We start with an antibody Fv sitting against its target, a DUF3006 domain-containing protein from Duganella. VH makes most of the contact, laying its three CDR loops across the target's strands and the neighboring helices and loops, while VL touches a short helix.

Here is the target: MKMTIVTDDQGEILGAIPGDTVPEHVILKEFQSHVVDVADDTGAITDGEQLKKRLQEALQAQHGKQ

And here is our starting design: VH: EVQLVQSGAEVKKPGASVKVSCKASGYTFRLYLIHWVRQAPGQGLEWIGGIFPTYGKAFYRRKFQGRVTMTADTSTSTVYMELSSLRSEDTAVYYCAREDENHLTVFAYWGQGTLVTVSS VL: DVQVTQSPSSLSASVGDRVTITCRSSQSLTDDDGINYLSWYLHKPGKAPQLLIYEASNRASGVPDRFSGSGSGTDFTLTISSLQPEDFATYYCQQSYSDPLTFGQGTKVEIK

Structure prediction before any mutation:
């Protein structure tokens, strides 16, 4: 599934939302957004640290492609 | 189905604080932004701010900065908005709203509203 | 702040009439990919607002075909092709191109 990960300028994950369409001009001006591919069960993860690890791995995978 | 159920009406004196709750159901709570919008009597809609429930990051319209605090409790799927140093012009119906799928600033689902009355 | 201004502020109409409401922005709401960051809402007293249109022209789920949106840049239009009894309400445009999010002042559609 596609998710948009929102980070601060230090790379800290602030949030993650389903989908790949995010207005870049409003909420995200002071934050960075990254559209990533994650496993389809990512939205069902209830443990905040397990979710963060999954999202960090997705960000690193995308970073390595660029 | 997505539902947002807000706490009941409040009557407050100037200088007090109010805390409004918004309980979400029918979707994965931590994955969607919750915004707050108000409408004063005879006025239009005014955006206050929003919160990423994932880790509780909130962002506020500048005019409310310092008076508003938004928090999220993922264990109860509930967002709270607290407005302090209340004035008579803060009398309004306060709505929580969830963003549309894939559109962070498009408000597809709304709570029923909470009337906050600030009077001496 | 980006200001959005609606016209008219109010109108009277009959069931079956075609209704046109305009929203003008103080700056362009169109990005480099042609996406228009403008939404339309319907609001009745004692009810929550209801999303009608997003990205200027896309109907939200469950919104009847009589509602349509158009425009780009600074000028946008909501059209109700054949007004129904449930459509008497106040209509708001909302821009989401720039922080803070702002709504138009509203257009009240009343029974003639």
């Amino acid at each position: 599934m596609k998710m948009t990960i929102v980070t601060d300028d230090q790379g800290e994950i602030l949030g993650a939302i389903p989908g790949d369409t995010v207005p870049e001009h409003v909420i995200l001006k002071e934050f960075q957004s990254h559209v990533v591919d994650v496993a389809d069960d990512t939205g069902a993860i209830t443990d905040g640290e397990q979710l963060k690890k999954r999202l960090q791995e997705a960000l690193q995978a995308q970073h390595g492609k660029q | 189905e997505v539902q947002l159920v807000q706490s009941g009406a409040e009557v407050k004196k100037p200088g007090a604080s109010v805390k409004v709750s918004c309980k979400a159901s029918g979707y994965t709570f931590r994955l969607y932004l919750i915004h707050w919008v108000r409408q004063a009597p005879g006025q239009g809609l005014e955006w206050i701010g929003g919160i990423f429930p994932t880790y509780g990051k909130a962002f506020y319209r500048r005019k409310f900065q310092g008076r508003v605090t938004m928090t999220a409790d993922t264990s109860t799927s509930t967002v709270y908005m607290e407005l302090s140093s209340l004035r008579s012009e803060d009398t309004a119906v306060y709505y929580c709203a969830r963003e549309d799928e894939n559109h962070l600033t498009v408000f597809a689902y709304w709570g029923q509203g909470t009337l906050v009355t600030v009077s001496s | 702040d980006v200001q959005v201004t609606q016209s008219p502020s109010s109108l009277s109409a009959s069931v079956g009439d075609r209704v046109t409401i305009t929203c003008r922005s103080s700056q362009s709401l169109t990005d480099d990919d042609g996406i228009n960051y403008l939404s339309w809402y319907l609001h009745k007293p004692g009810k929550a607002p209801q999303l009608l249109i997003y990205e200027a022209s896309n109907r939200a789920s469950g919104v009847p075909d009589r509602f349509s949106g158009s425009g780009s840049g600074t000028d946008f239009t909501l059209t109700i092709s054949s007004l129904q009894p449930e459509d008497f309400a106040t209509y708001y445009c909302q821009q989401s191109y720039s922080d803070p999010l702002t709504f138009g002042q509203g257009t009240k559609v009343e029974i003639k």

All the structures and binding outcomes we will discuss are computed predictions, not measurements. Numbering runs sequentially along each chain, and binder residues carry the label VH or VL.

Our first design is VH Y32Q/N102F. At the start, VH Tyr32 in CDR-H1 rests on target Pro18, and VH Asn102 in CDR-H3 rests on target Thr21. When these mutations are applied, contact with the target is expected to weaken. No reliable pose emerges. Losing an aromatic ring against proline could hurt, as could pushing a bulky ring into a polar loop, but we cannot separate the two. The starting design remains the current lead.

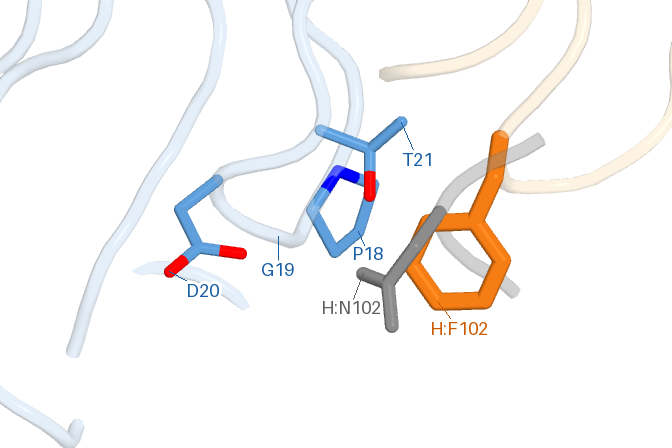
VH N102F is shown beside target Pro18 through Thr21, with the old side chain gray, the new one orange and target residues blue. In every panel, a dashed line is a polar contact in that particular model; the text goes by what most predictions agree on, which may be fewer bonds.

Next is VH L31I, at a CDR-H1 leucine that lies against target Met3 and Pro18. Basically, this pushes predicted binding nowhere, and we keep the current lead. Isoleucine holds both contacts and also reaches target Gly43, so a similar hydrocarbon seems to do the same job.

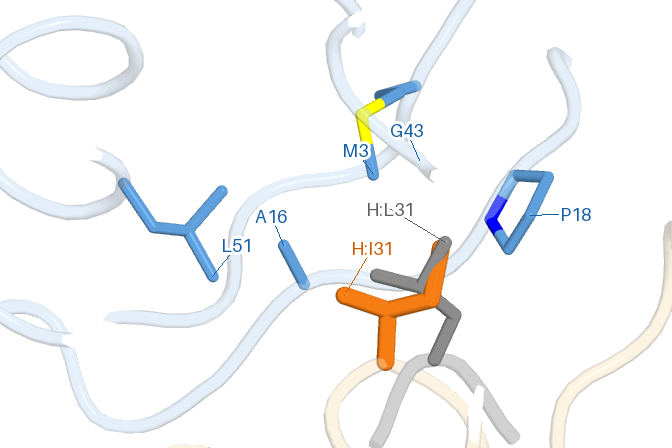
VH L31I is shown with target Met3, Pro18 and Gly43.

Now take VH F52Y/F59W in CDR-H2, where VH Phe52 touches target Val6 and VH Phe59 touches target Ile27. This variant is predicted to bind less avidly than the current lead. Its pose is too uncertain to read. Both rings grow and gain a polar group, which these hydrophobic partners may accommodate poorly.

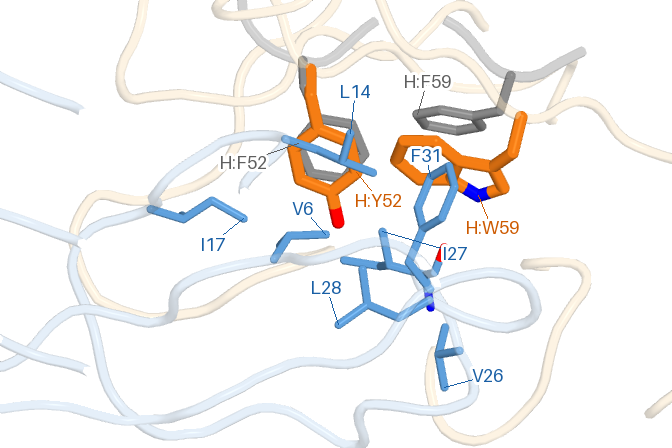
VH F52Y/F59W is shown with target Val6, Leu14, Ile27 and Phe31.

With VH L31N, we return to the leucine on target Met3 and Pro18. When this mutation is applied, contact is expected to weaken. We have no dependable structure, but asparagine is close to leucine in size, so the likely problem is a polar amide facing a greasy patch.

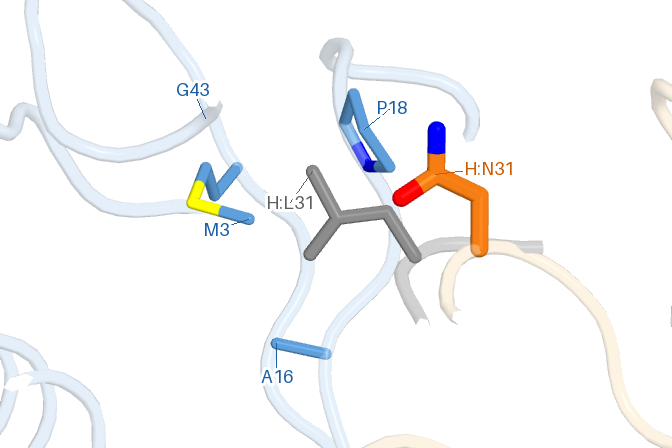
VH L31N is shown with target Met3, Ala16, Pro18 and Gly43.

The next design pairs VH L31N with VL S96A, at a CDR-L3 serine that only grazes target Val26. The pair pushes predicted binding downward, again without a trustworthy pose. The VH mutation was unfavorable alone, and the alanine evidently does not rescue it.

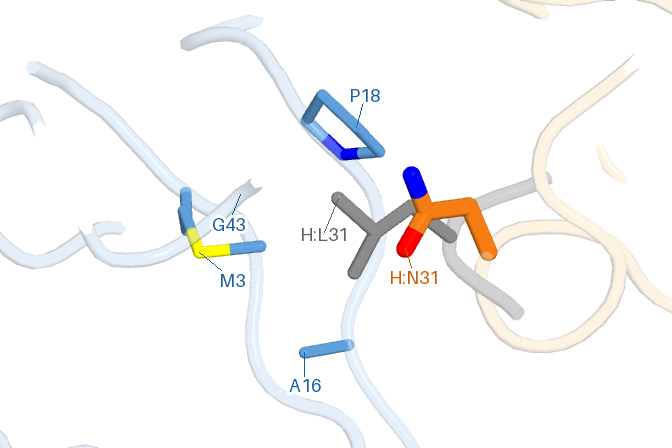
The VH L31N mutation of this pair is shown near target Met3 and Pro18.

What about VH T105Y, at a CDR-H3 threonine that leans on target Ile27? This variant is predicted to bind about as well as the current lead, which stays. The tyrosine meets target Val26 instead. Elsewhere, the gains include a hydrogen bond from VH Thr28 to the backbone of target Gly43, but VH Phe59 leaves target Ile27. Gains and losses may cancel.

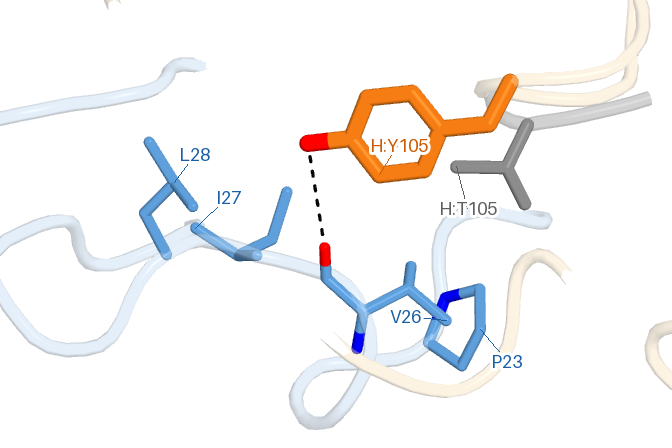
VH T105Y is shown with target Pro23, Val26, Ile27 and Leu28.

Over in CDR-L1, VL Y37S replaces a tyrosine lying against target His25. With this mutation, binding is expected to persist essentially unchanged, so it is not carried forward. Serine finds no lasting contact, which suggests that the ring contributes little in this setting.

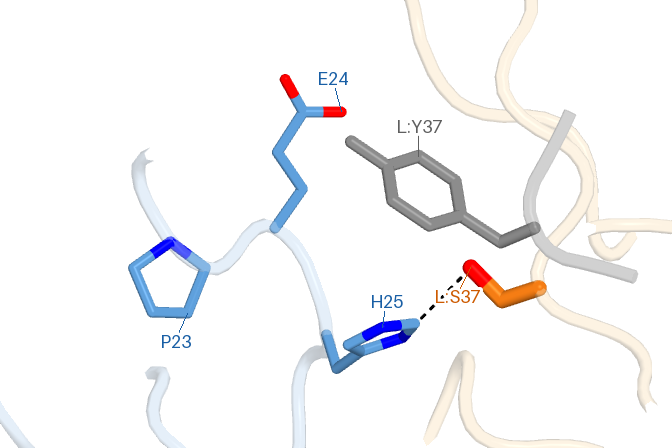
VL Y37S is shown with target Pro23, Glu24 and His25.

VL Y37F/S96M changes that same tyrosine along with the serine at the edge of target Val26. Basically, predicted binding goes nowhere, and the current lead stays. Phenylalanine touches target Pro23 as well as His25, while methionine still only brushes target Val26. Both positions look peripheral.

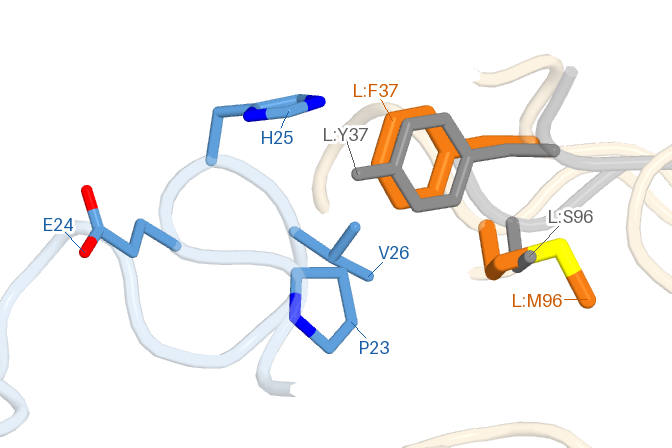
VL Y37F/S96M is shown with target Pro23 through Val26.

Back in CDR-H2, consider VH T54L/Y55S. VH Thr54 sits on target Gly15 and hydrogen-bonds to the backbone of target Ala16. VH Tyr55 lies against target Ile13, Gly48 and Lys52, bonding to the backbone of the latter two. This variant is predicted to bind far more avidly, and it becomes the current lead.

The leucine now spans from target Gly15 on the strand to target Leu51 and Lys52 on the helix. The serine settles against target Leu14, making a backbone-to-backbone hydrogen bond. CDR-H1 gains contacts too, including the bond from VH Thr28 to target Gly43. Plausibly, leucine takes over the packing against the helix while its small neighbor lets the loop approach the strand, though neither mutation can claim the credit alone.

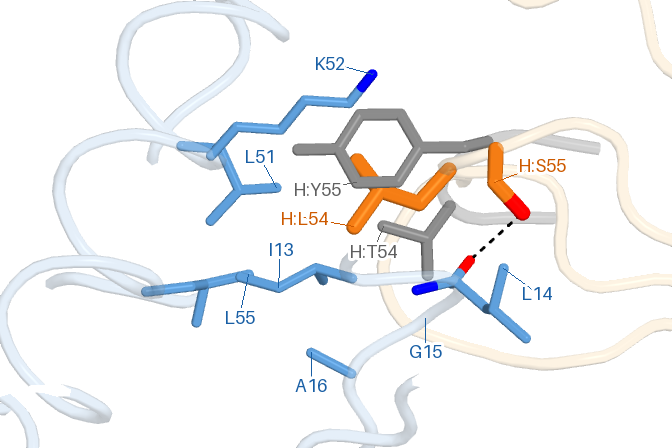
VH T54L/Y55S is shown with target Leu14, Gly15, Leu51 and Lys52.

From there, we combine VH L54T with VL Y97S. This changes the leucine we just discussed and a CDR-L3 tyrosine that touches and hydrogen-bonds to target His25. When both are applied, contact is expected to weaken sharply. Threonine keeps target Gly15 but misses the helix, and the serine gives up target His25, merely skimming Val26. That fits a role for the bridging leucine, but the lost tyrosine may matter too.

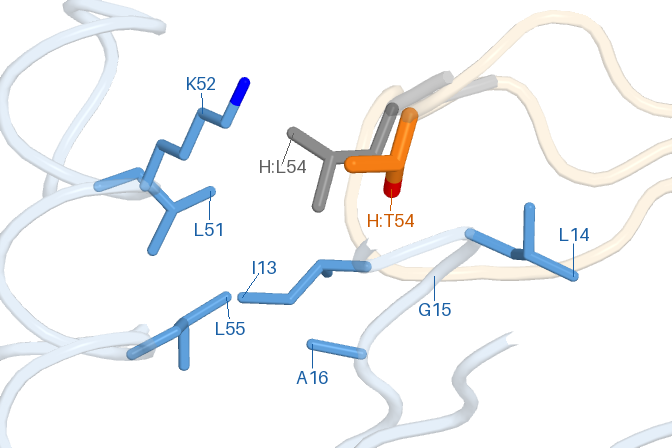
VH L54T is shown with target Gly15, Leu51 and Lys52.

Next comes VH E99V, at a CDR-H3 glutamate that hardly reaches target Ile17. Basically, this pushes predicted binding upward, and the design becomes the current lead. Valine itself has no stable target contact. However, VH Asn102 trades a hydrogen bond to target Thr21 for bonds to the backbone of target Pro18 and Asp20. The benefit therefore looks indirect: valine may reshape the loop, or it may help to remove a charge near a hydrophobic surface.

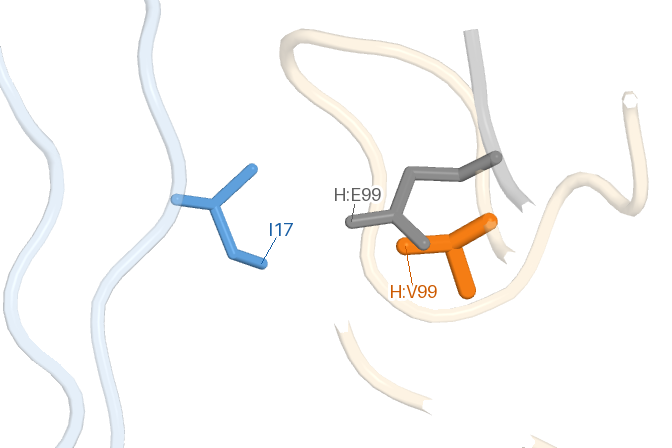
VH E99V is shown with target Ile17.

Now consider VH L31K/N102S. In the current lead, VH Leu31 nestles among target Met3, Ala16, Gly43 and Leu51, and VH Asn102 makes those backbone bonds while touching target Gly19. This variant is predicted to bind far less avidly. Both replacements make only glancing contact, VH Thr28 loses its hydrogen bond, and VH Tyr32 and Leu33 come off target Ile17. A charge in that greasy patch is probably costly, echoing the earlier asparagine, although the lost CDR-H3 bonds may share the blame.

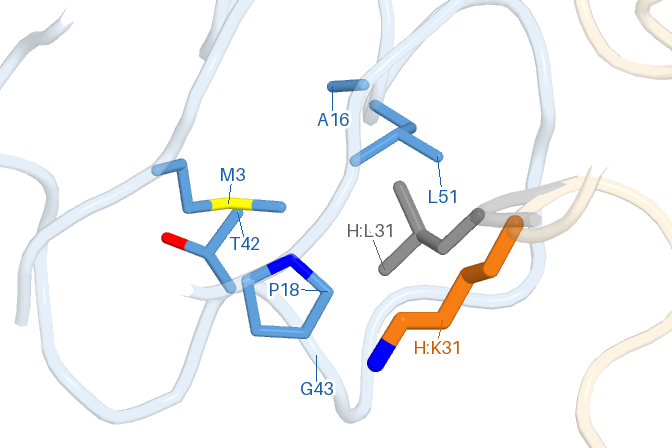
VH L31K is shown with target Met3, Ala16, Gly43 and Leu51.

VH F52I changes a ring that now covers target Val6, Leu14, Gly15 and Phe31. When it is applied, contact is expected to weaken greatly. Isoleucine retains target Leu14 and Phe31 but loses Val6 and Gly15. Because this mutation comes alone, we can infer that hydrophobicity is not enough here, and that the ring's reach and flat shape probably matter.

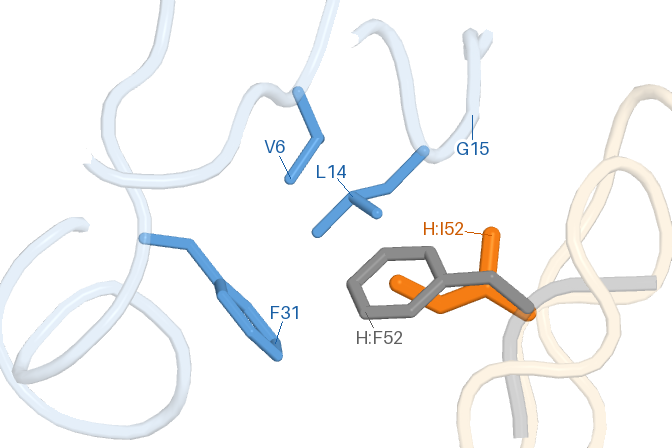
VH F52I is shown with target Val6, Leu14, Gly15 and Phe31.

VH Y32F/F52W alters that same ring, together with the tyrosine on target Ile17 and Pro18. The pair pushes predicted binding downward. VH Phe32 keeps both contacts and adds a backbone bond with target Ala16. VH Trp52 reaches target Ile17 but loses Phe31, and nearby CDR-H1 contacts slip. An oversized ring would fit the earlier design with tyrosine at VH position 52, but neither design isolates that effect.

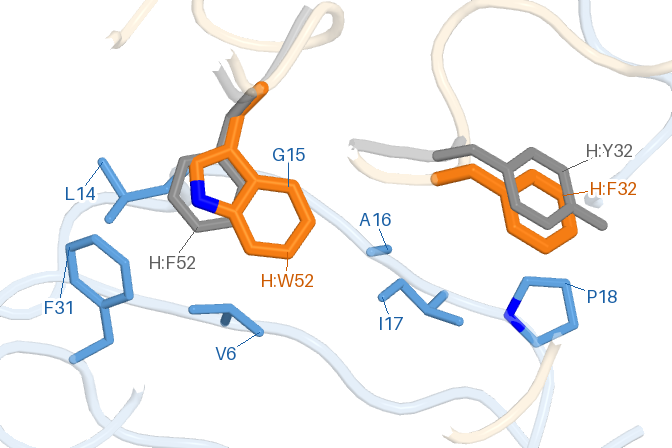
VH Y32F/F52W is shown with target Val6, Ala16, Ile17, Pro18 and Phe31.

Then we have VH R30L/E101A. VH Arg30 in CDR-H1 bonds to the backbone of target Thr46 and lies along target Gly48 and Leu51, while VH Glu101 in CDR-H3 just brushes target Pro18. This variant is predicted to bind more avidly, and it becomes the current lead. Leucine gives up the hydrogen bond and rests against target Thr46 and Leu51, alanine stays marginal, and VH Tyr32 gains a backbone bond with target Ala16. A compact nonpolar side chain may suit target Leu51 better, or shedding the glutamate may help; the pair leaves that open.

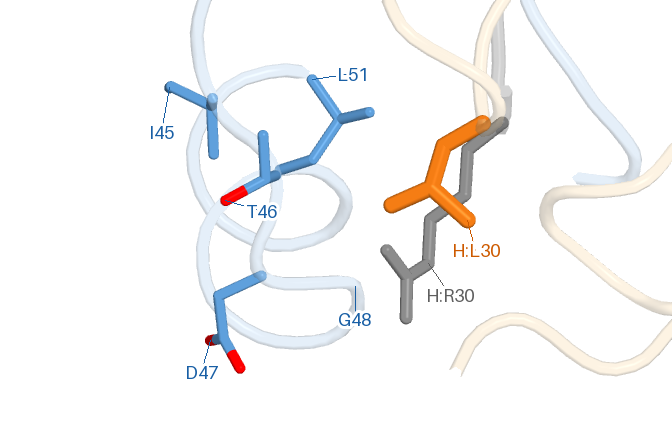
VH R30L is shown with target Thr46, Gly48 and Leu51.

Now take VH T105V with VL Y37E. Here VH Thr105 touches target Glu24 and Ile27, hydrogen-bonding to the glutamate, and VL Tyr37 lies on target Val22 and Pro23, bonding to the proline's backbone. When both mutations are applied, binding is expected to stay about the same, so we keep the current lead. Valine holds target Ile27, the new glutamate sits against target Glu24, and both hydrogen bonds disappear. The contacts do not explain why this costs so little, though both positions tolerated change before.

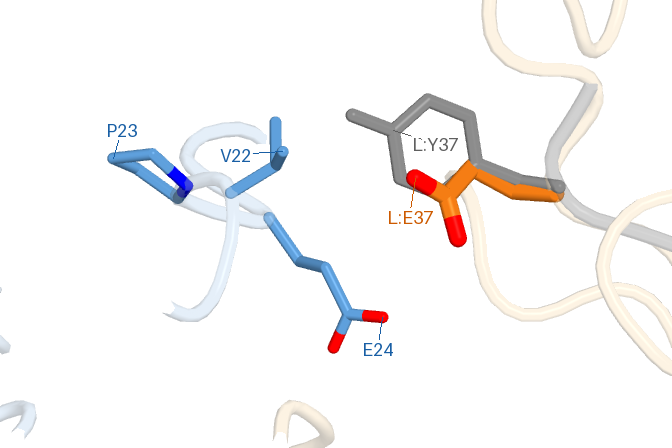
VL Y37E is shown with target Val22, Pro23 and Glu24.

The best design overall therefore carries VH R30L/T54L/Y55S/E99V/E101A with VL unchanged. It has a confidently modelled interface and is predicted to bind far better than the start.

Here is its sequence: VH: EVQLVQSGAEVKKPGASVKVSCKASGYTFLLYLIHWVRQAPGQGLEWIGGIFPLSGKAFYRRKFQGRVTMTADTSTSTVYMELSSLRSEDTAVYYCARVDANHLTVFAYWGQGTLVTVSS VL: DVQVTQSPSSLSASVGDRVTITCRSSQSLTDDDGINYLSWYLHKPGKAPQLLIYEASNRASGVPDRFSGSGSGTDFTLTISSLQPEDFATYYCQQSYSDPLTFGQGTKVEIK

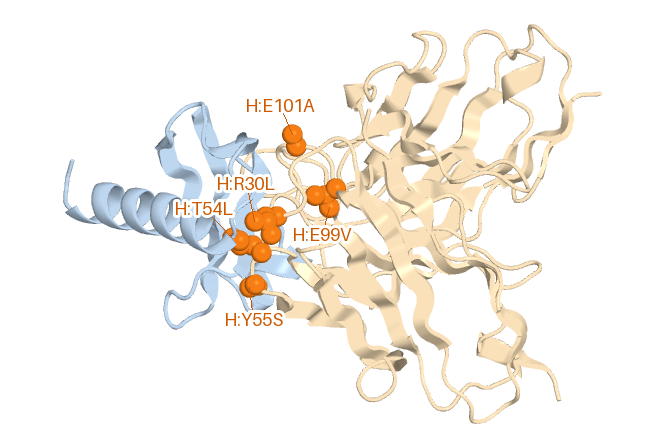
The whole final complex is shown with the target pale blue, the binder pale orange and the side chains that differ from the start as orange spheres.

So what does this target want? The predictions favor hydrophobic packing around its strand from Leu14 to Pro18, secured by backbone hydrogen bonds from VH Tyr32, Ser55 and Asn102. The clearest preferences are phenylalanine at VH 52 and leucine or isoleucine at VH 31. The predictions also favor leucine at VH 54 paired with a small serine at VH 55, valine over glutamate at VH 99, and leucine at VH 30 together with alanine at VH 101.

There appears to be freedom at VH 105 and VL 37, while VL Tyr97 is worth keeping on less direct evidence. What the predictions discourage is a polar or charged side chain at VH 31, losing the ring at VH 52 and, less certainly, enlarging the CDR-H2 phenylalanines or replacing VH Asn102.